Target, an mRNA interferase from Bacteroidota: MSYQRFELWLANLNPQSGTEVGKTRPVVIVQSDMLNAAGHPSTMVCPLTTNLKPKATILRIHLNEGDGGLNGPGDILVDQVTAIDNRRFRRKLGDLPEAAAEQLVDALRIVLDLED

Starting binder, a 64-residue miniprotein with three helices: MNYTFLEALQELRKGRLSISDSGEIRAIARREAGFQGLDPAVAAKLERRANRFLDRVLAEVRAQ

Here is the predicted structure of the unmutated complex.
Amino acid sequence: MSYQRFELWLANLNPQSGTEVGKTRPVVIVQSDMLNAAGHPSTMVCPLTTNLKPKATILRIHLNEGDGGLNGPGDILVDQVTAIDNRRFRRKLGDLPEAAAEQLVDALRIVLDLED
Amino acid sequence: MNYTFLEALQELRKGRLSISDSGEIRAIARREAGFQGLDPAVAAKLERRANRFLDRVLAEVRAQ
């Protein structure tokens, strides 16, 4: 299964809770396709939340229903970048709109203090 | 203007906003940094970081 940067996927972010029906949440892949194409066993992602904060952007990218295959609006949590084992991916939802992907790159550079 | 900070950066690169709009974009950055629920000192640092990033985008636009 090939994961590509800026794809949205459902993923199980909390498998340690073993007894619960999975806490599956949308995530967006932010890992370079150099690693993804090489079959890297973990993937860096940003999770999404339905706990929307419309005024709090810089740390969040706001997506509308239908963006990337979402069933409703969601915020990408830019400050919660994490790596997950590839076995946690469940289903591809779609691809991030180009405008949102550009915003995500800018936001990551801001939050991570990256200069280019 | 009704852009978020990140949207305003996109519009600058596309030429739909100009360098003369930078003051309003800085006001947007200040307001949005204040809405993150951060300690005020940390929000001020986030605003300064956002402004440094804007300065780089403005320099890029000026070079076109």

The target site comprises a loop from Lys55 to Leu59, a helical face from Ala99 to Ile110, and an acidic tail bearing Asp113, Glu115 and Asp116. Target Ile58, Leu59 and Ile110 offer hydrophobic surface among many charged residues. The binder's first helix lies mainly against the helical face, its second meets the loop, and its third spans the loop, helix and tail.

All structures and outcomes here are computed, so each verdict reflects a predicted interface and not a measured affinity. Substitutions are always in the binder, and each mutant is made from, and compared with, the best design so far.

## Mutant 1

Changing glutamine 10 to asparagine, arginine 13 to threonine and arginine 56 to valine makes binding far less likely, by the model. Binder Gln10 originally hydrogen-bonds to target Ala99, Glu102 and Gln103, while binder Arg13 forms salt bridges with target Glu102 and Asp106. Shorter side chains may fail to reach these partners, but the mutant cannot be placed reliably.

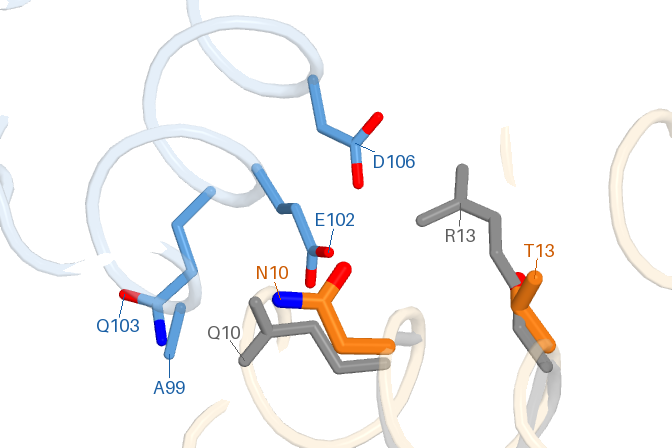
Glutamine 10 to asparagine and arginine 13 to threonine near target Glu102, Gln103 and Asp106, with old side chains gray, new ones orange and target residues blue. The close-ups each come from a single predicted structure, whose polar contacts are dashed; the text goes by what most predictions agree on, which may be fewer bonds.

## Mutant 2

With threonine 4 to glutamate, glutamine 10 to serine and alanine 33 to valine, the model finds binding far less likely. Binder Ser10 keeps a hydrogen bond to target Glu102 but loses those to Gln103 and the Ala99 backbone. The other substituted positions keep their contacts, which points to the short serine as a likely cause.

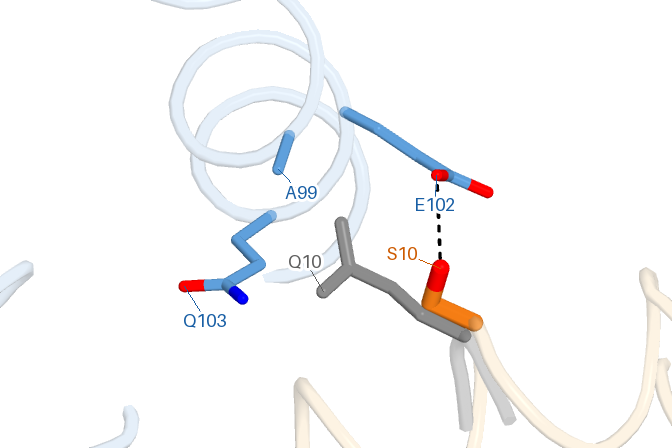
Glutamine 10 to serine beside target Ala99, Glu102 and Gln103.

## Mutant 3

This mutant combines glutamine 36 to glutamate, arginine 49 to asparagine and phenylalanine 53 to leucine, and is more likely to bind, by the model. Where binder Gln36 only rested against the loop, Glu36 hydrogen-bonds to the backbone of target Thr57, Ile58 and Leu59. A carboxylate can accept bonds from several backbone NH groups, a plausible source of the gain. In the binder's third helix, Asn49 trades a salt bridge with target Asp113 for a hydrogen bond, and Leu53 still covers target Ile110. All three substitutions are carried forward.

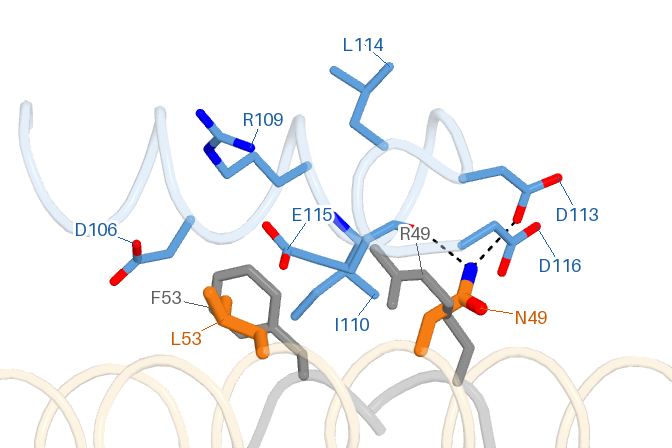
Arginine 49 to asparagine and phenylalanine 53 to leucine near target Asp106, Ile110 and Asp113.

## Mutant 4

Leucine 6 to serine, glutamate 7 to glutamine and alanine 50 to aspartate leave the design far less likely to bind in the model. No dependable complex emerges. Serine probably gives up binder Leu6's packing against target Gln103 and Asp106, and aspartate would put a charge beside the hydrophobic target Ile110.

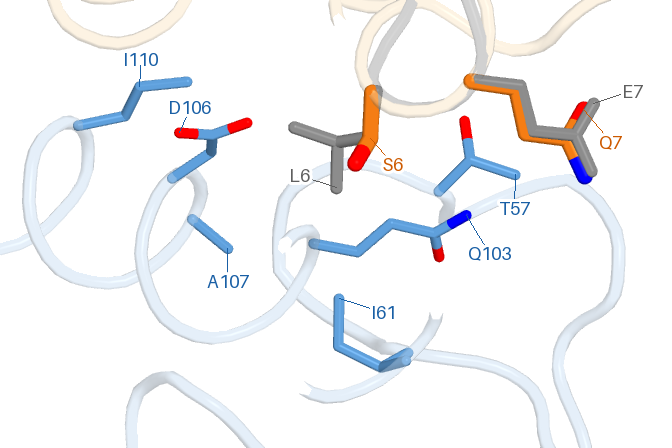
Leucine 6 to serine and glutamate 7 to glutamine, overlaid on the earlier pose near target Gln103 and Asp106.

## Mutant 5

After glutamine 10 to arginine, glutamate 32 to leucine and leucine 53 to arginine, binding is predicted to be less likely. Binder Arg10 exchanges glutamine's hydrogen bonds for a salt bridge with target Glu102, and binder Leu32 cannot keep the hydrogen bond to target Thr57. Binder Arg53 pairs with target Asp106 and Glu115 but lies near the positive target Arg109. The new charge pairs apparently do not repay the losses.

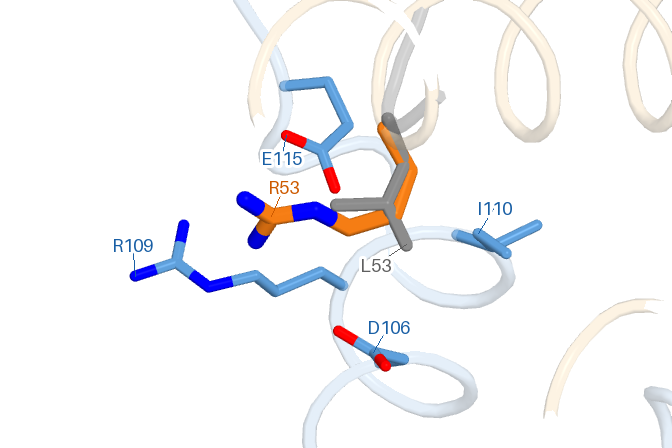
Leucine 53 to arginine among target Asp106, Arg109, Ile110 and Glu115.

## Mutant 6

Glutamate 11 to glutamine, phenylalanine 35 to glutamine and alanine 50 to methionine together make binding more likely, by the model. Binder Ala50 only grazed target Ile110, whereas the longer Met50 packs against both Ile58 and Ile110 of the target. Binder Phe5 and Leu6 also gain contact with target Ile58, suggesting a better-filled hydrophobic cluster. Binder Gln35 replaces packing against target Lys55 with a hydrogen bond to its backbone, which may also help; Gln11 makes no lasting contact. This becomes the best design so far.

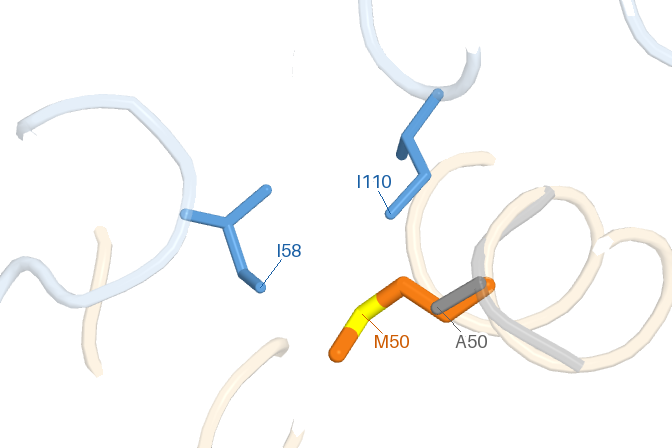
Alanine 50 to methionine beside target Ile58 and Ile110.

## Mutant 7

The mutant with glutamate 36 to leucine, methionine 50 to leucine and arginine 56 to isoleucine is modelled as far less likely to bind. Its placement is uncertain, but nonpolar side chains can reproduce neither binder Glu36's hydrogen bonds to the loop nor binder Arg56's salt bridge with target Glu115.

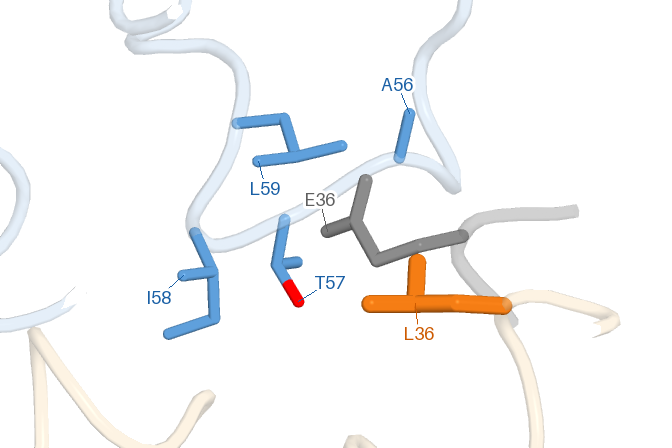
Glutamate 36 to leucine at the target loop from Ala56 to Leu59.

## Mutant 8

Glutamine 11 to leucine, asparagine 49 to glutamine and leucine 53 to arginine leave binding about as likely, by the model. Binder position 11 stays off the interface, and Gln49 preserves the hydrogen bond to the target Ile110 backbone. Binder Arg53 gains salt bridges with target Asp106 and Glu115, perhaps offset by repulsion from target Arg109. The substitutions are not kept.

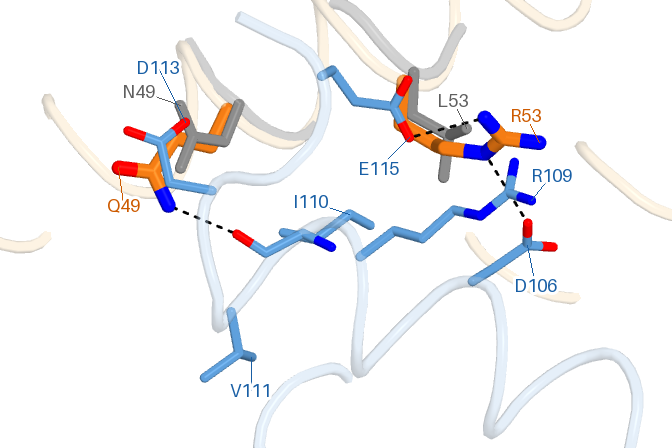
Leucine 53 to arginine and asparagine 49 to glutamine near target Asp106, Ile110, Asp113 and Glu115.

## Mutant 9

With leucine 6 to tyrosine, glycine 23 to glutamate and asparagine 49 to arginine, the predicted likelihood of binding hardly moves. Binder Tyr6 extends leucine's packing to target Ile61, Ala107 and Ile110 and hydrogen-bonds to the target Ile58 backbone. Binder Arg49 pairs with target Asp113 but releases Ile110, while binder Glu23 stays clear. The extra contacts bring no net gain, and the mutant is set aside.

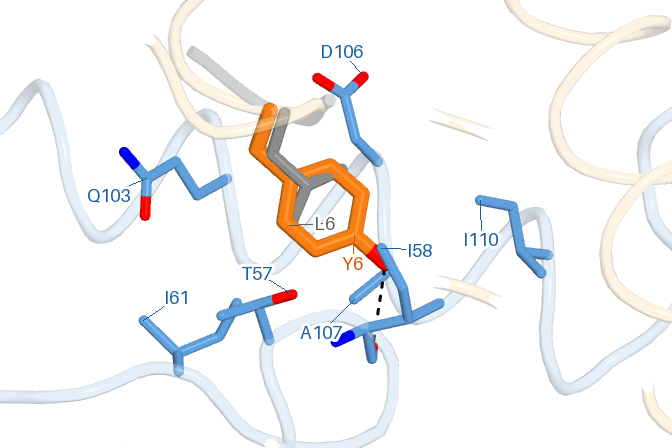
Leucine 6 to tyrosine among target Ile58, Ile61, Ala107 and Ile110.

## Mutant 10

Changing glutamate 36 to aspartate, leucine 53 to tyrosine and arginine 56 to isoleucine makes binding far less likely in the model. Binder Asp36 keeps the charge but is one carbon shorter, and of the loop hydrogen bonds only that to target Thr57 survives. Reach seems to matter, although binder Ile56 also forfeits the salt bridge with target Glu115. Binder Tyr53 adds a hydrogen bond to target Asp106 without rescuing the design.

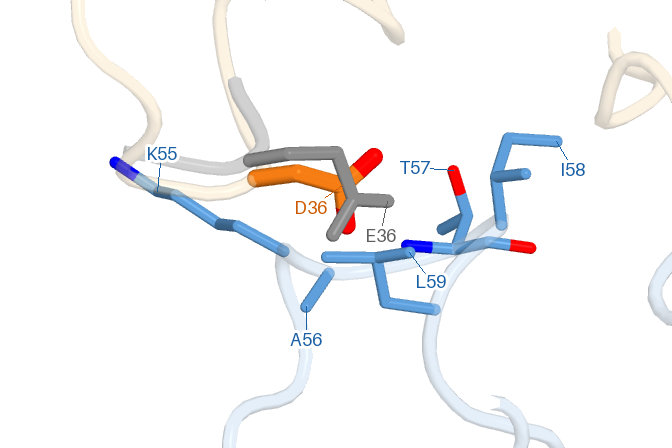
Glutamate 36 to aspartate beside target Thr57, Ile58 and Leu59.

## Mutant 11

For glutamine 10 to lysine, methionine 50 to tryptophan and arginine 56 to lysine, the model judges binding far less likely. Without a trustworthy structure, the reasons are tentative. Lysine cannot accept hydrogen bonds as binder Gln10 can, and tryptophan may be too bulky for the space between target Ile58 and Ile110.

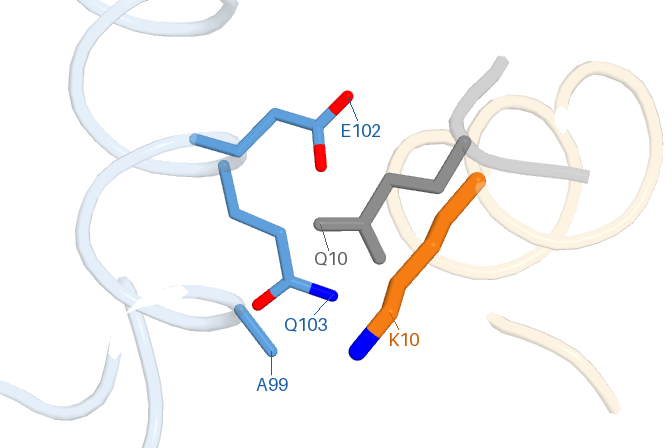
Glutamine 10 to lysine near target Ala99, Glu102 and Gln103.

## Mutant 12

Glutamate 32 to histidine, glutamate 36 to leucine and leucine 38 to valine yield a mutant far less likely to bind, by the model. Binder His32 and Leu36 merely brush target Thr57 and Leu59, respectively, and binder Val38 loses a marginal contact. The hydrogen bonds of both glutamates are gone, which probably loosens the second helix from the target loop.

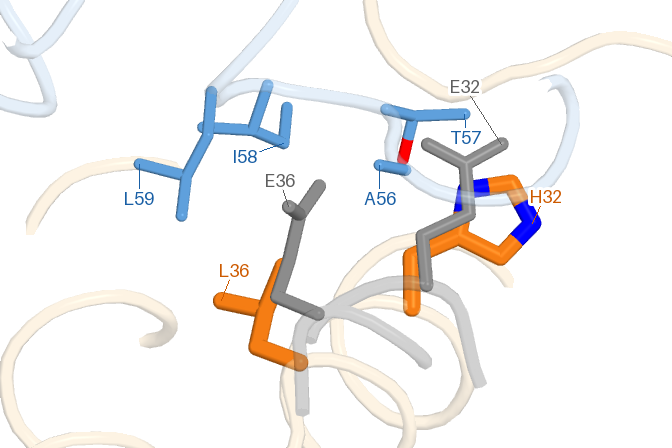
Glutamate 36 to leucine and glutamate 32 to histidine along target Ala56 to Leu59.

## Mutant 13

With glutamine 35 to aspartate, glutamate 36 to isoleucine and arginine 56 to lysine, binding is computed to be less likely. Binder Asp35 loses target Lys55, and binder Ile36 retains only packing against target Leu59. Binder Lys56 shifts its salt bridge from target Glu115 to Asp116, so the missing bonds to the loop backbone seem the likelier cost.

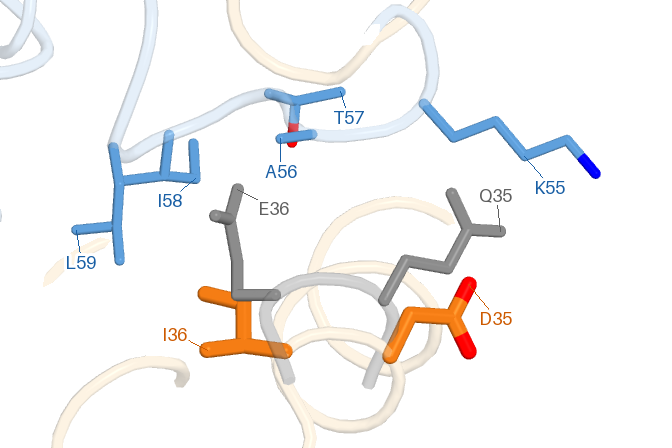
Glutamate 36 to isoleucine and glutamine 35 to aspartate along target Lys55 to Leu59.

## Mutant 14

A mutant carrying glycine 34 to alanine, asparagine 49 to leucine and leucine 53 to arginine is about as likely to bind, by the model, and is not kept. Binder Ala34 lies outside the interface, and Arg53 again pairs with target Asp106 and Glu115. Binder Leu49 loses the hydrogen bonds to target Ile110 and Asp113, suggesting that they are dispensable or that the arginine compensates.

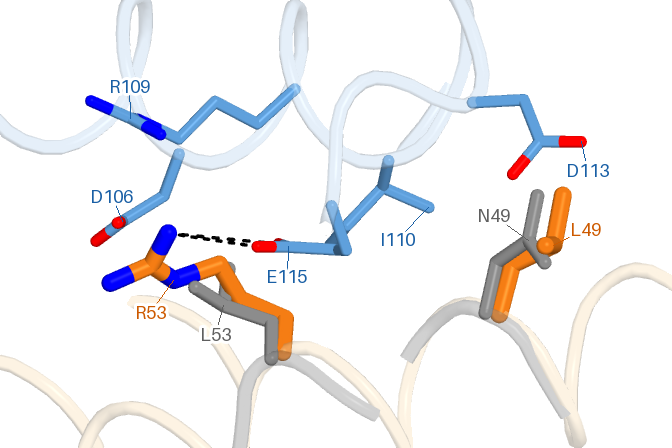
Leucine 53 to arginine and asparagine 49 to leucine near target Asp106, Asp113 and Glu115.

## Mutant 15

Phenylalanine 5 to serine, glutamine 10 to phenylalanine and asparagine 49 to glycine make binding far less likely, according to the model. Binder Ser5 abandons the packing against target Ile58 and Ile110. Binder Phe10 touches the target helix without hydrogen-bonding to it, and Gly49 retains almost no contact. Both hydrophobic and polar losses may contribute.

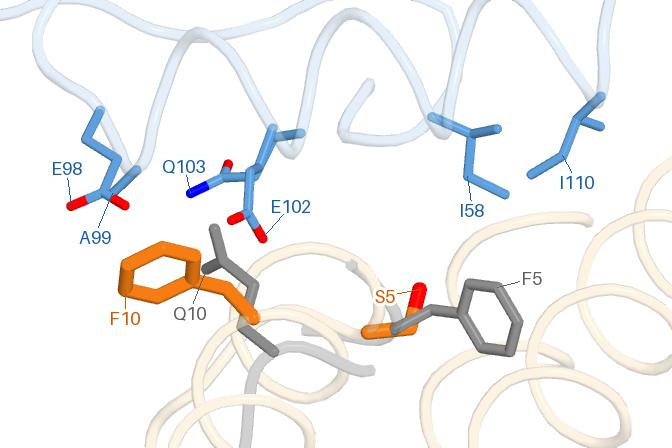
Glutamine 10 to phenylalanine and phenylalanine 5 to serine near target Ile58, Ala99, Glu102 and Ile110.

## Mutant 16

After leucine 9 to isoleucine, glutamate 32 to serine and glutamine 35 to leucine, the model finds binding about equally likely. Binder Ser32 still hydrogen-bonds to target Thr57, so a charge seems unnecessary there. Binder Leu35 swaps the bond to target Lys55 for packing, and binder Ile9 largely withdraws from target Asp106. The best design so far stands.

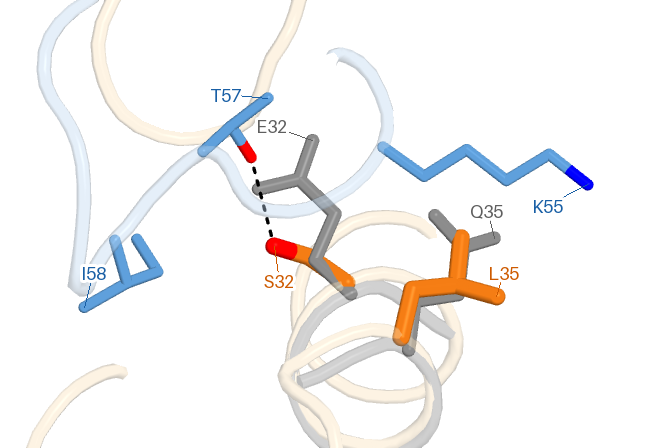
Glutamate 32 to serine and glutamine 35 to leucine beside target Lys55, Thr57 and Ile58.

## Mutant 17

Combining leucine 9 to proline, glutamate 32 to methionine and leucine 38 to isoleucine makes binding far less likely, by the model. The complex is too uncertain to read contacts from. Proline lacks a backbone NH and may disrupt the binder's first helix, while methionine would probably lose the hydrogen bond to target Thr57.

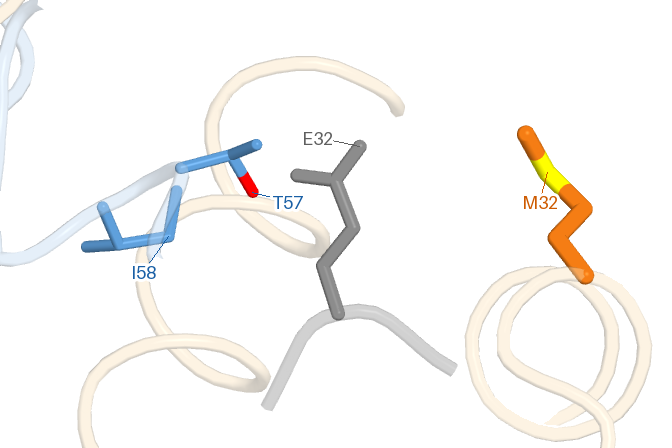
Glutamate 32 to methionine, overlaid on the earlier pose beside target Thr57 and Ile58.

## Mutant 18

With glutamate 32 to tyrosine, methionine 50 to tryptophan and arginine 56 to glutamate, the design is predicted to be far less likely to bind. No reliable arrangement is found. Binder Glu56 would replace the salt bridge to target Glu115 with repulsion from the acidic tail, and tryptophan may again crowd the hydrophobic cluster.

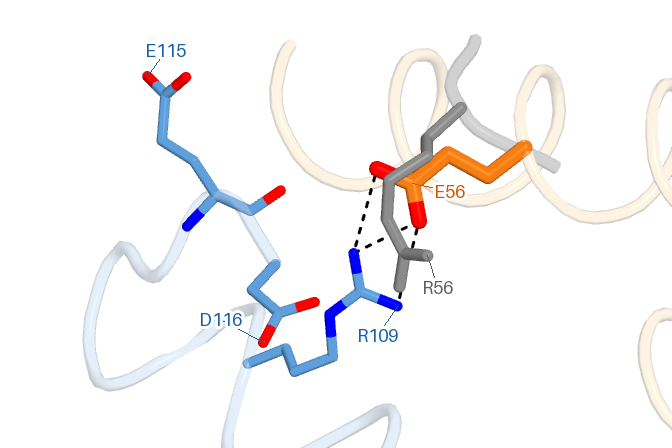
Arginine 56 to glutamate near target Arg109, Glu115 and Asp116.

## Mutant 19

Leucine 9 to isoleucine, glutamate 32 to valine and glutamate 36 to aspartate leave binding less likely in the model. Binder Asp36 has no stable hold on the loop, and binder Val32 contacts target Ile58 instead of bonding to Thr57. This again suggests that charge cannot replace glutamate's reach at position 36.

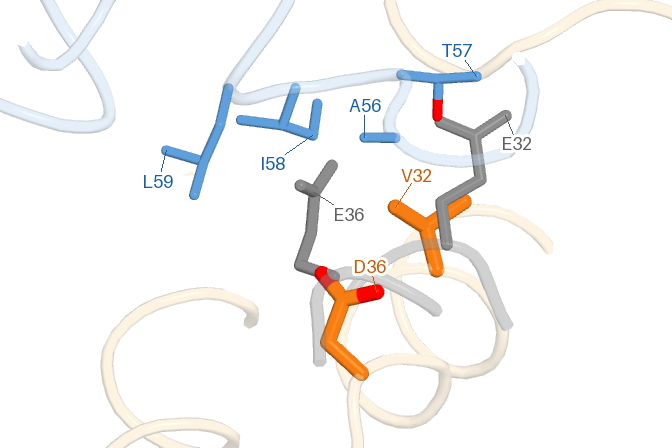
Glutamate 36 to aspartate and glutamate 32 to valine along target Ala56 to Leu59.

## The overall best design

Mutant 6 is the overall best, and by the model it is far more likely to bind than the starting design. It carries glutamate 11 to glutamine, phenylalanine 35 to glutamine, glutamine 36 to glutamate, arginine 49 to asparagine, alanine 50 to methionine and phenylalanine 53 to leucine.

Final sequence: MNYTFLEALQQLRKGRLSISDSGEIRAIARREAGQEGLDPAVAAKLERNMNRLLDRVLAEVRAQ

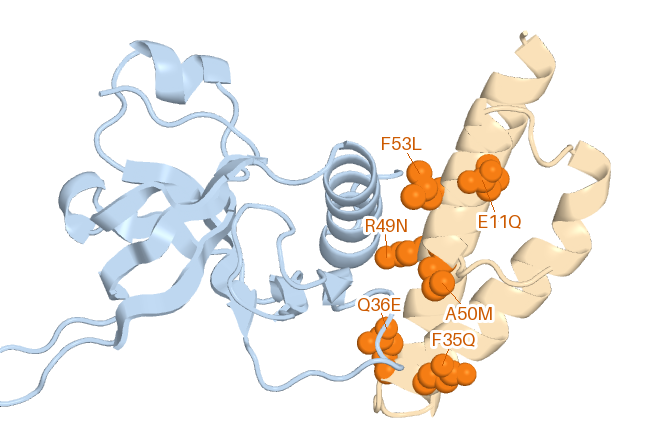
The final complex, with the target pale blue, the binder pale orange and side chains that differ from the start as orange spheres.

## What the target wants

Because substitutions came in groups, preferences at single positions are inferences. The predictions most consistently favor two polar anchors on the binder: Glu36, long enough to hydrogen-bond to the target backbone from Thr57 to Leu59, and Gln10, whose amide engages target Ala99, Glu102 and Gln103. Every mutant replacing Glu36 or Gln10 fares worse.

Between these anchors, the predictions favor hydrophobic side chains, such as binder Phe5, Leu6 and Met50, around target Ile58 and Ile110. Positive residues suit the target's acids, with binder Arg13 facing target Glu102 and Asp106, and binder Arg52 and Arg56 facing the tail. Other binder positions appear more permissive, accepting tyrosine at 6, serine at 32, leucine at 35, several side chains at 49 and arginine at 53 in the combinations that leave the outcome unchanged.

The predictions argue against shortening either anchor or making it nonpolar, and against serine at binder position 5 or 6, aspartate or tryptophan at 50, an acid at 56, and proline within the first helix.